Side-chain changes in a minibinder against an Mga helix-turn-helix domain-containing protein

The starting design is a 91-residue minibinder that lays two helices against a largely helical site on an Mga helix-turn-helix domain-containing protein from Vibrionaceae.

Target sequence, possibly one domain of the protein: MHPNNKQLKLILEHLFKREEQRQLVEAVLSNKVSSVYEAEKRFGISPNTGTRHIKKYESHIEYLKSIGLKL

Starting design: SRPLREARAKARRLIAMIDDLLRRIAAVVRINRALRRQFAASSSRRRRAEILRQQAFYIRKGARLVRQLAAVDKQLNETNDKIKRLEAAKQ

In silico complex, binder last:
């Protein structure tokens, strides 16, 4: 289960203040890159940082679901 | 340099705090899910009322943790910017 495109854009804008952070998460979620490490290189994000962005996104999604939001 | 070493040490502490906050949020998520299942399985008005009180408590706890995570993440962004400036000044 996943947010629709409008929901995804709003969630990413809430969670990540920098465009490259949002781009990395979006590309990984939509399978536009083969790995988080590829996304780090593509969007100029430091090694091992992309995984933290993905974990932050996933943590927030699971929290919202756990309080009753339909995502 | 000492300013650069101190900024890098701060970044490491902030990353550790983020990891801890993520673990705490995951624990709240597990509790919230269990409470939702217990509510769905309960036919007792008294038990349902108790479950709702517990849900309210953990929703508030989760909201606090999410706010704390946002605050620490902001500090990490600022610290990383400082590191970049200090590294550039050594060029």
């Amino acid at each position: 289960m996943h947010p629709n495109n409008k929901q995804l854009k709003l969630i990413l804008e809430h969670l990540f203040k920098r465009e490259e952070q949002r781009q990395l998460v979006e590309a990984v979620l939509s399978n536009k890159v083969s790995s988080v490490y590829e996304a780090e290189k593509r969007f100029g994000i430091s090694p091992n940082t992309g995984t933290r962005h993905i974990k932050k996104y996933e943590s927030h999604i699971e929290y919202l679901k756990s309080i009753g939001l339909k995502l | 340099s000492r300013p650069l070493r101190e900024a890098r040490a701060k970044a490491r502490r902030l990353i550790a705090m983020i990891d801890d906050l993520l673990r705490r949020i995951a624990a709240v998520v597990r509790i919230n899910r269990a409470l939702r299942r217990q509510f769905a399985a309960s036919s007792s008005r008294r038990r349902r009322a108790e479950i709702l009180r517990q849900q309210a408590f953990y929703i508030r706890k989760g909201a606090r943790l999410v706010r704390q995570l946002a605050a620490v993440d902001k500090q990490l962004n600022e610290t990383n910017d400082k590191i970049k400036r200090l590294e550039a000044a050594k060029q």

On the binder's first helix, I15 rests on target R52, V29 sits against target E62, Y63 and S66, N32 hydrogen-bonds to target S66, and R33 forms a salt bridge with target E62. On the second, I59 meets target I67, the backbone at I59 and A63 hydrogen-bonds to target Y63, and V66 leans on that same tyrosine. Further along, D73 and D81 pair with target K56 and R18, respectively.

Every structure and binding effect described here is predicted by computation, not measured. Each trial alters the parent sequence, meaning the best design so far, and residues belong to the binder unless marked as the target's.

Trial 1. What does D73→Y do on the second helix?

Result: It ranks far worse. The aspartate forms a salt bridge with target K56, and the variant has no reliable placement. Lost charge, added bulk or both may be responsible.

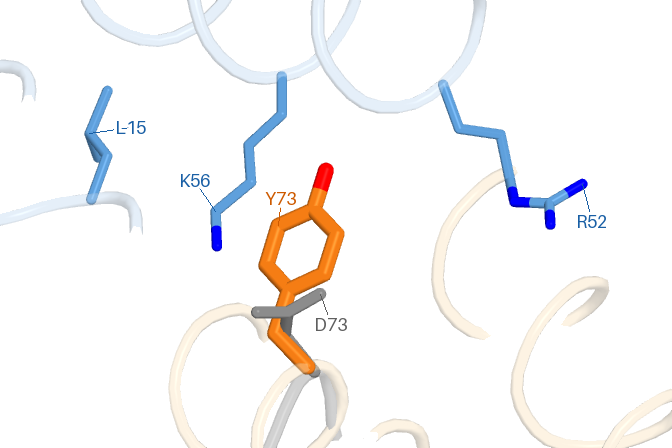
D73→Y overlaid on the parent pose near target L15, R52 and K56, with the old side chain gray, the new orange and target residues blue. Dashes in these pictures mark polar contacts in a single prediction; the text follows the consensus of the predictions, so the two can differ.

Trial 2. How does V66→A/D81→L fare?

Result: The calculation strongly disfavors it. Alanine shortens the side chain lying against target Y63, and leucine cannot pair with target R18. The modelled arrangement is uncertain, and neither change can be singled out.

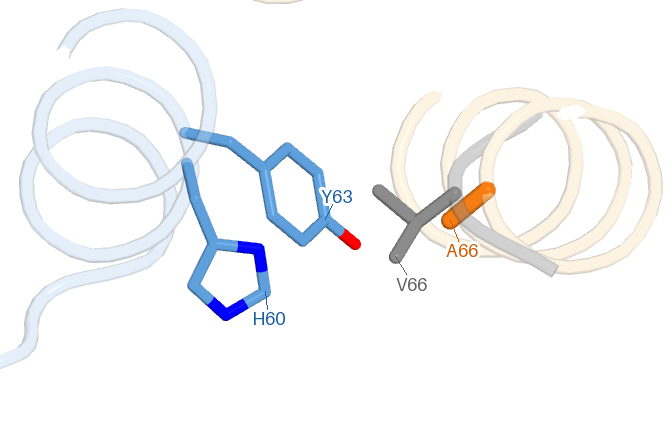
V66→A overlaid on the parent pose near target H60 and Y63.

Trial 3. What follows from I15→Y on the first helix?

Result: The change is predicted to be very harmful. Isoleucine lies against target R52, where a large aromatic ring may not fit, though the variant's structure is too uncertain to confirm this.

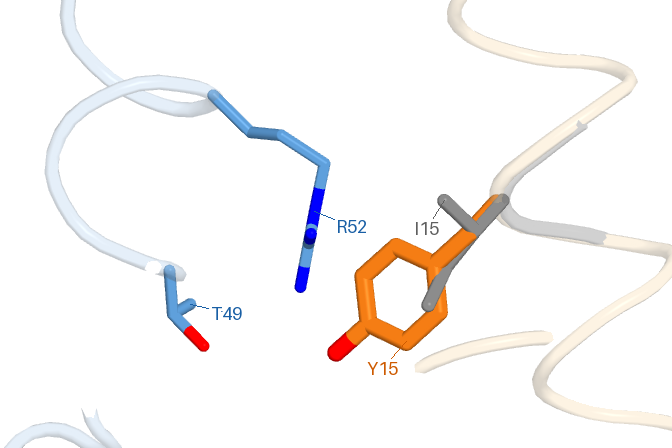
I15→Y overlaid on the parent pose near target T49 and R52.

Trial 4. What about the combination I15→Y/G62→V?

Result: It is far inferior by the score. G62 grazes target Y63 in the parent, and no dependable complex emerges for the variant. Since I15→Y alone does badly, this reveals little about valine except that it offers no rescue.

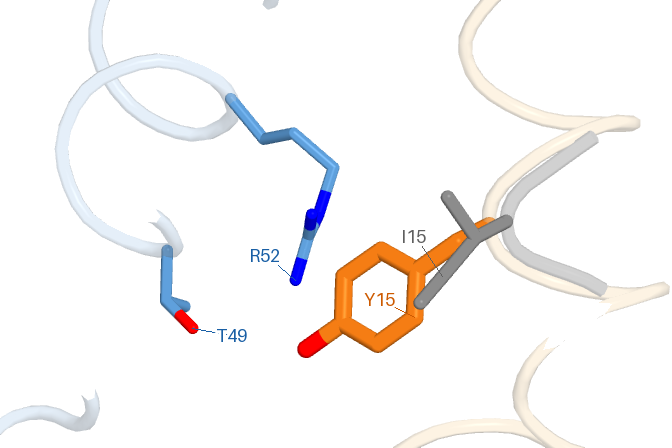
I15→Y from this pair, overlaid on the parent pose near target T49 and R52.

Trial 5. How does L22→S compare with the parent sequence?

Result: It ranks much worse. Leucine, on the first helix, only brushes target K55, K56 and S59, yet the serine variant cannot be placed with confidence. Leucine may cover the lysines' hydrocarbon stems or support the binder's own helix.

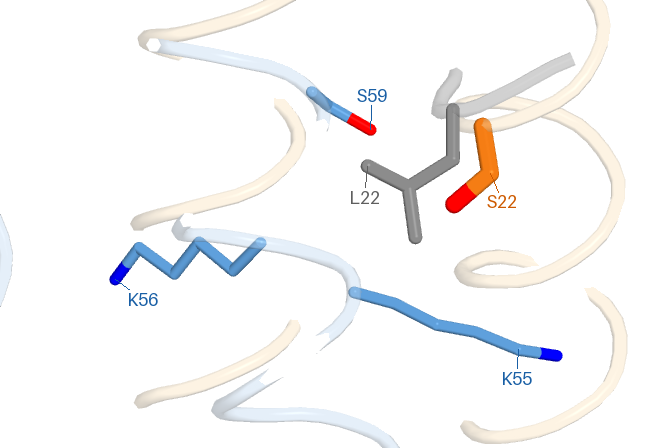
L22→S beside target K55, K56 and S59.

Trial 6. What happens with G62→D on the second helix?

Result: The change is heavily disfavored by the calculation. Glycine lies close to target Y63, and a carboxylate may be too large or too polar for that spot. There is no trustworthy pose to check this against.

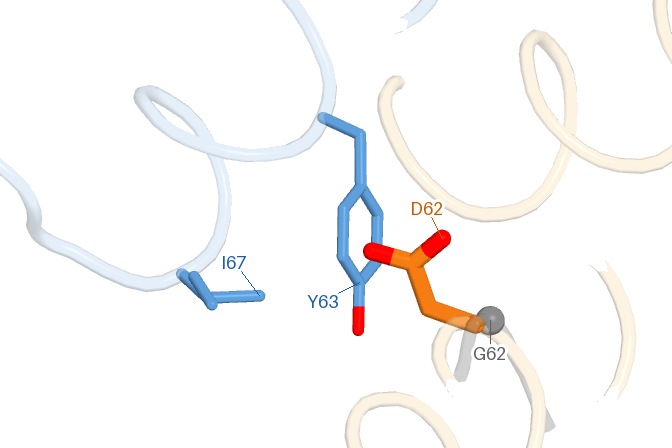
G62→D overlaid on the parent pose near target Y63 and I67.

Trial 7. What is the effect of N32→S, one polar residue for another?

Result: By the score, it is greatly inferior. Asparagine both touches and hydrogen-bonds to target S66. The variant's contacts are unresolved, but serine may be too short to do the same.

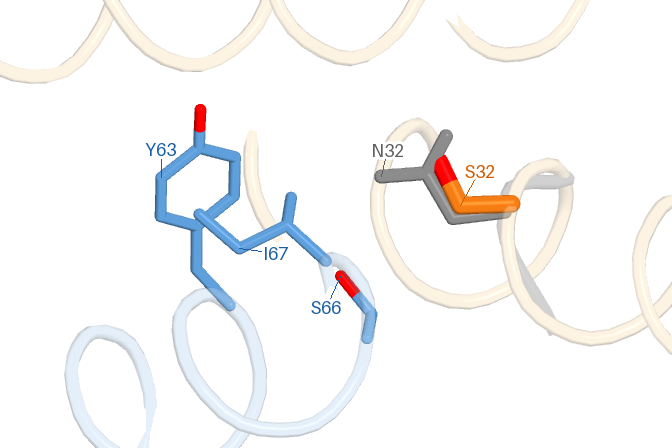
N32→S overlaid on the parent pose near target Y63, S66 and I67.

Trial 8. Where does V29→N rank?

Result: It ranks far worse. Valine nestles among target E62, Y63 and S66, whereas the variant finds no convincing fit. Asparagine is similar in size, which suggests that nonpolar character matters here.

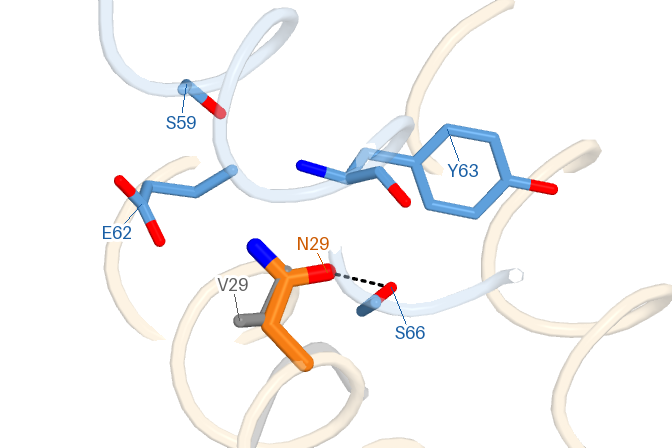
V29→N beside target S59, E62, Y63 and S66.

Trial 9. And V29→Y at the same position?

Result: Tyrosine is also predicted to be very harmful, and again the placement is uncertain. Together, the two variants suggest that the patch around target Y63 needs a partner both compact and nonpolar.

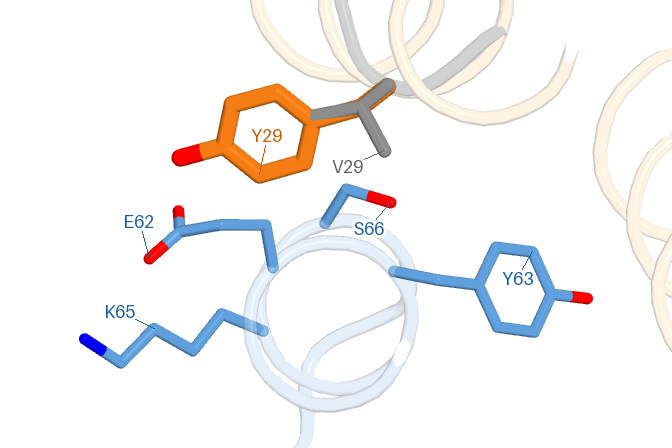
V29→Y overlaid on the parent pose near target E62, Y63, K65 and S66.

Trial 10. What does the charge reversal R33→E do?

Result: The calculation disfavors it by a wide margin. Arginine pairs with target E62, and glutamate would probably replace that attraction with repulsion, although no reliable structure shows it.

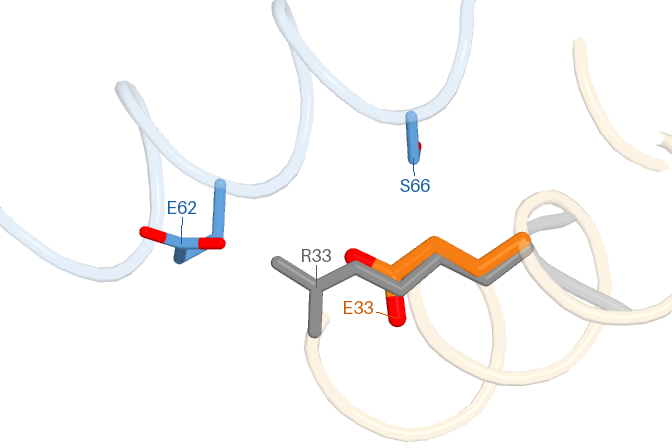
R33→E overlaid on the parent pose near target E62 and S66.

Trial 11. How does L52→Q fare on the second helix?

Result: It ranks better and becomes the parent sequence. Neither leucine nor glutamine keeps a consistent contact with the target, so the contacts do not explain the gain.

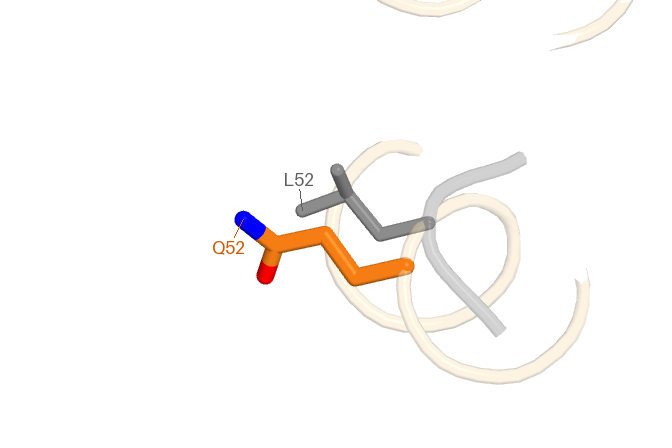
L52→Q, with no target residue near enough to draw.

Trial 12. With Q52 in place, what comes of D73→N/N77→S?

Result: The pair is far inferior by the score. It removes the charge facing target K56 and shortens the side chain that hydrogen-bonds to target Q21, leaving the complex poorly defined. Either change could account for the drop.

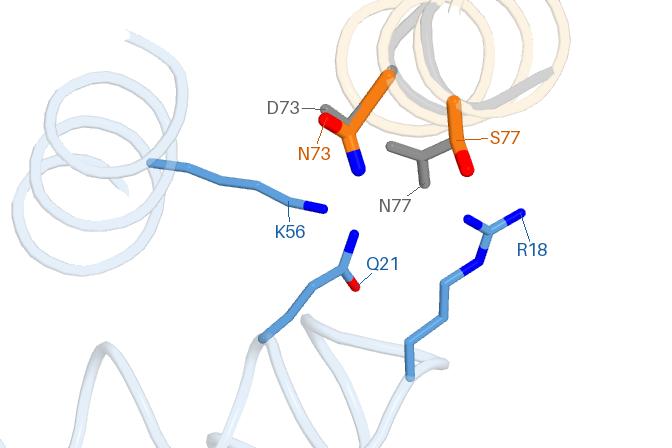
D73→N/N77→S overlaid on the parent pose near target R18, Q21 and K56.

Trial 13. What does L22→E do?

Result: It is predicted to be highly harmful. Glutamate keeps leucine's contact with target K55 and even adds a salt bridge to it. As serine also does badly, this position seems to need hydrophobic character more than a complementary charge.

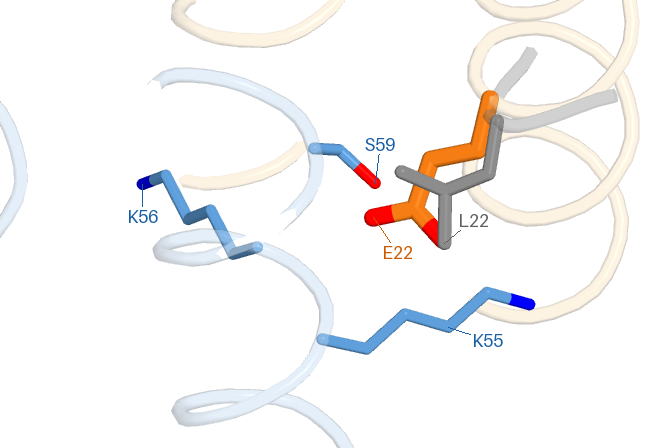
L22→E beside target K55, K56 and S59.

Trial 14. How does the aromatic pair V29→Y/G62→F compare?

Result: It ranks much worse. Both original residues adjoin target Y63, and the new rings may crowd it, though their positions are uncertain. V29→Y already does badly alone, so the phenylalanine's share is unknown.

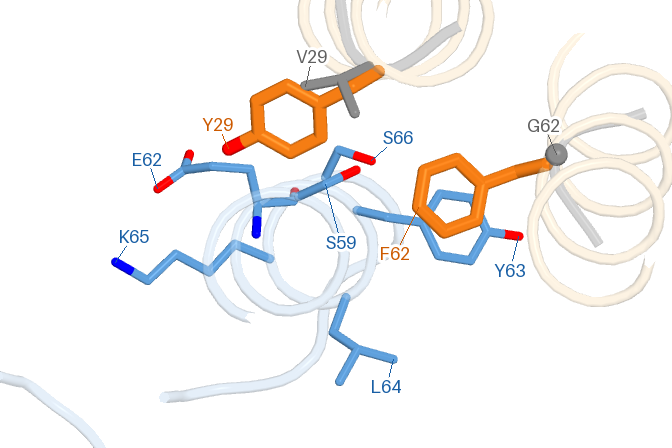
V29→Y/G62→F overlaid on the parent pose near target S59, E62, Y63, L64, K65 and S66.

Trial 15. What is the effect of A70→S on the second helix?

Result: The calculation strongly favors it, and it joins Q52 in the parent sequence. Alanine has no lasting target contact, while serine lightly touches target K56. Elsewhere, D73 gains a salt bridge with target R52, and I15 loses its contact with that arginine. The benefit may come from this rearrangement more than from serine's own faint contact.

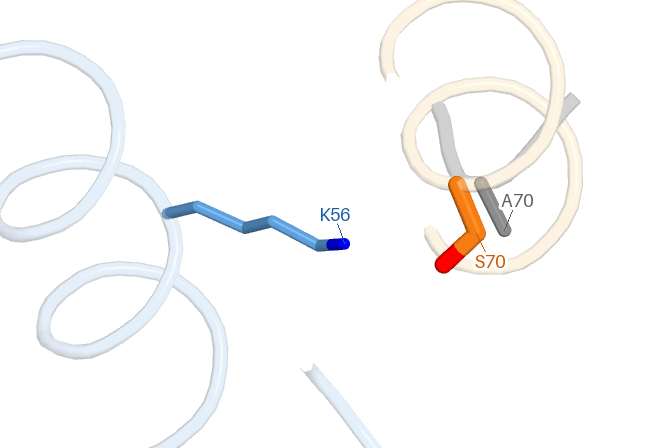
A70→S beside target K56.

Trial 16. What happens with R36→K/T79→V, one change on each helix?

Result: The variant is inferior by the score. R36 hydrogen-bonds to the backbone of target K65, a contact lysine does not keep. Position 79 makes no steady contact either way, so the lost bond is a plausible cause, but it is not tested alone.

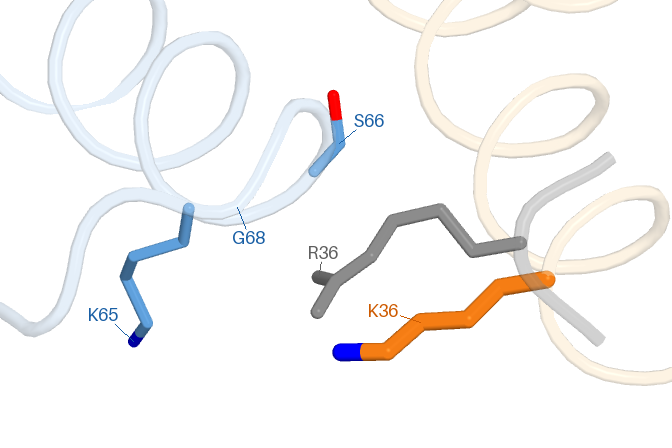
R36→K beside target K65, S66 and G68.

Trial 17. Where does S70→E/K84→H rank?

Result: It ranks far worse. Position 70 trades its light contact with target K56 for slight ones with target H14 and H60, and D73 loses its bridge to target R52. Histidine hydrogen-bonds to target S46, where lysine only skims target G44 and S46. Glutamate may disturb the charge network around D73, although the two changes are not separated.

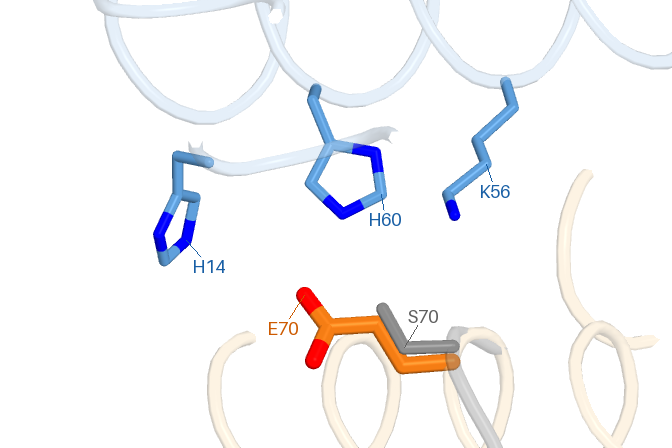
S70→E beside target H14, K56 and H60.

Trial 18. What does L69→E do on the second helix?

Result: It is predicted to be harmful. Leucine only grazes target K56, while glutamate lies against it and forms a salt bridge, and I15 regains target R52. However, D73 loses its bridge to target R52 and its packing against target K56, and L76 comes away from target R52. The new ion pair appears to compete with a more valuable arrangement.

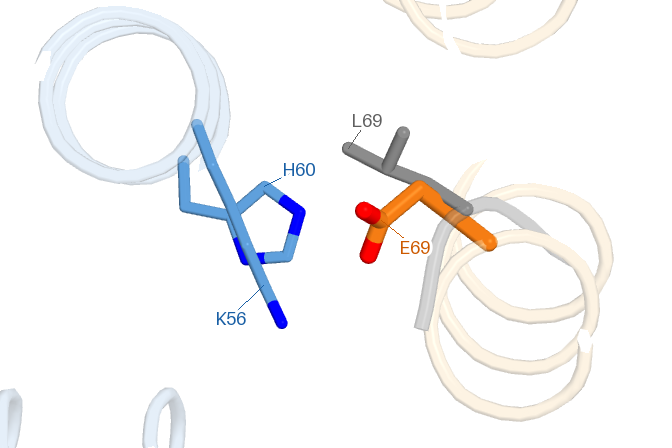
L69→E beside target K56 and H60.

Trial 19. How does I15→L/K74→D fare?

Result: It is superior by the score, and both changes are kept. Neither old residue holds a steady target contact in the parent. Leucine now brushes target R52, and aspartate forms a salt bridge with target K17. Replacing a positive charge with a negative one near a lysine is a plausible source of the gain, but neither change is tried alone.

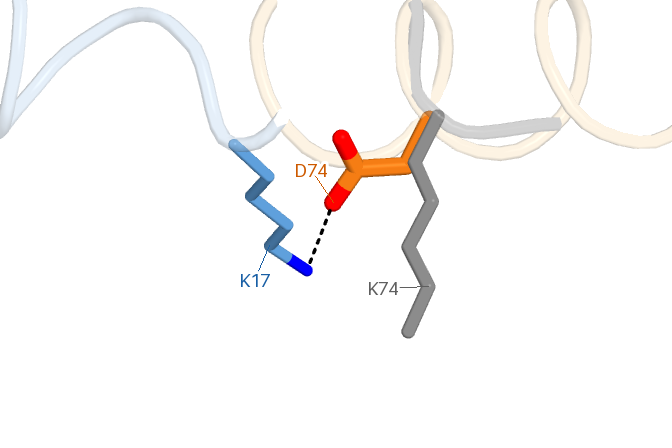
K74→D beside target K17.

The best design overall carries I15→L/L52→Q/A70→S/K74→D. It ranks far better than the start, and its interface is predicted with confidence.

Final design: SRPLREARAKARRLLAMIDDLLRRIAAVVRINRALRRQFAASSSRRRRAEIQRQQAFYIRKGARLVRQLSAVDDQLNETNDKIKRLEAAKQ

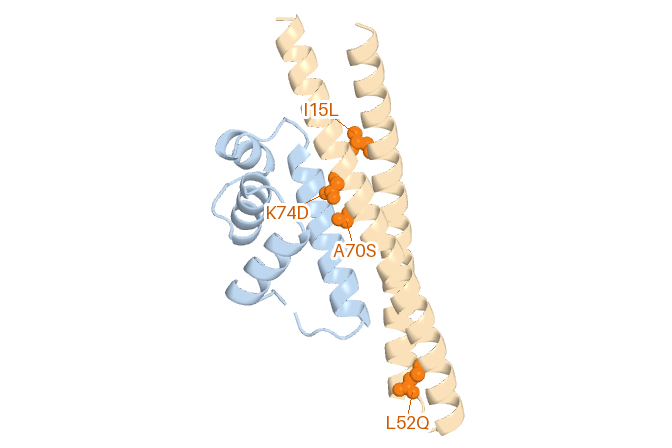
The final complex, with the target pale blue, the binder pale orange and side chains that differ from the start as orange spheres.

The predictions favor a close fit around target Y63, S66 and I67. That means a compact nonpolar residue at 29, asparagine at 32, and a positive charge at 33 facing target E62. I59 and V66 supply packing, and the backbone at 59 and 63 supplies hydrogen bonds. No variant replacing G62 or R36 improves on its parent, and leucine is preferred to polar residues at 22.

Toward the target's basic residues, the favored design places acids selectively: D73 for target R52 and K56, D74 for target K17, and D81 for target R18. A small serine suits position 70, while L76 and N77 engage target R52 and K84 hydrogen-bonds to target S46. The calculations argue against tyrosine at 15, 29 or 73, and against acids at 22, 33, 62 or 69, even where a new salt bridge forms.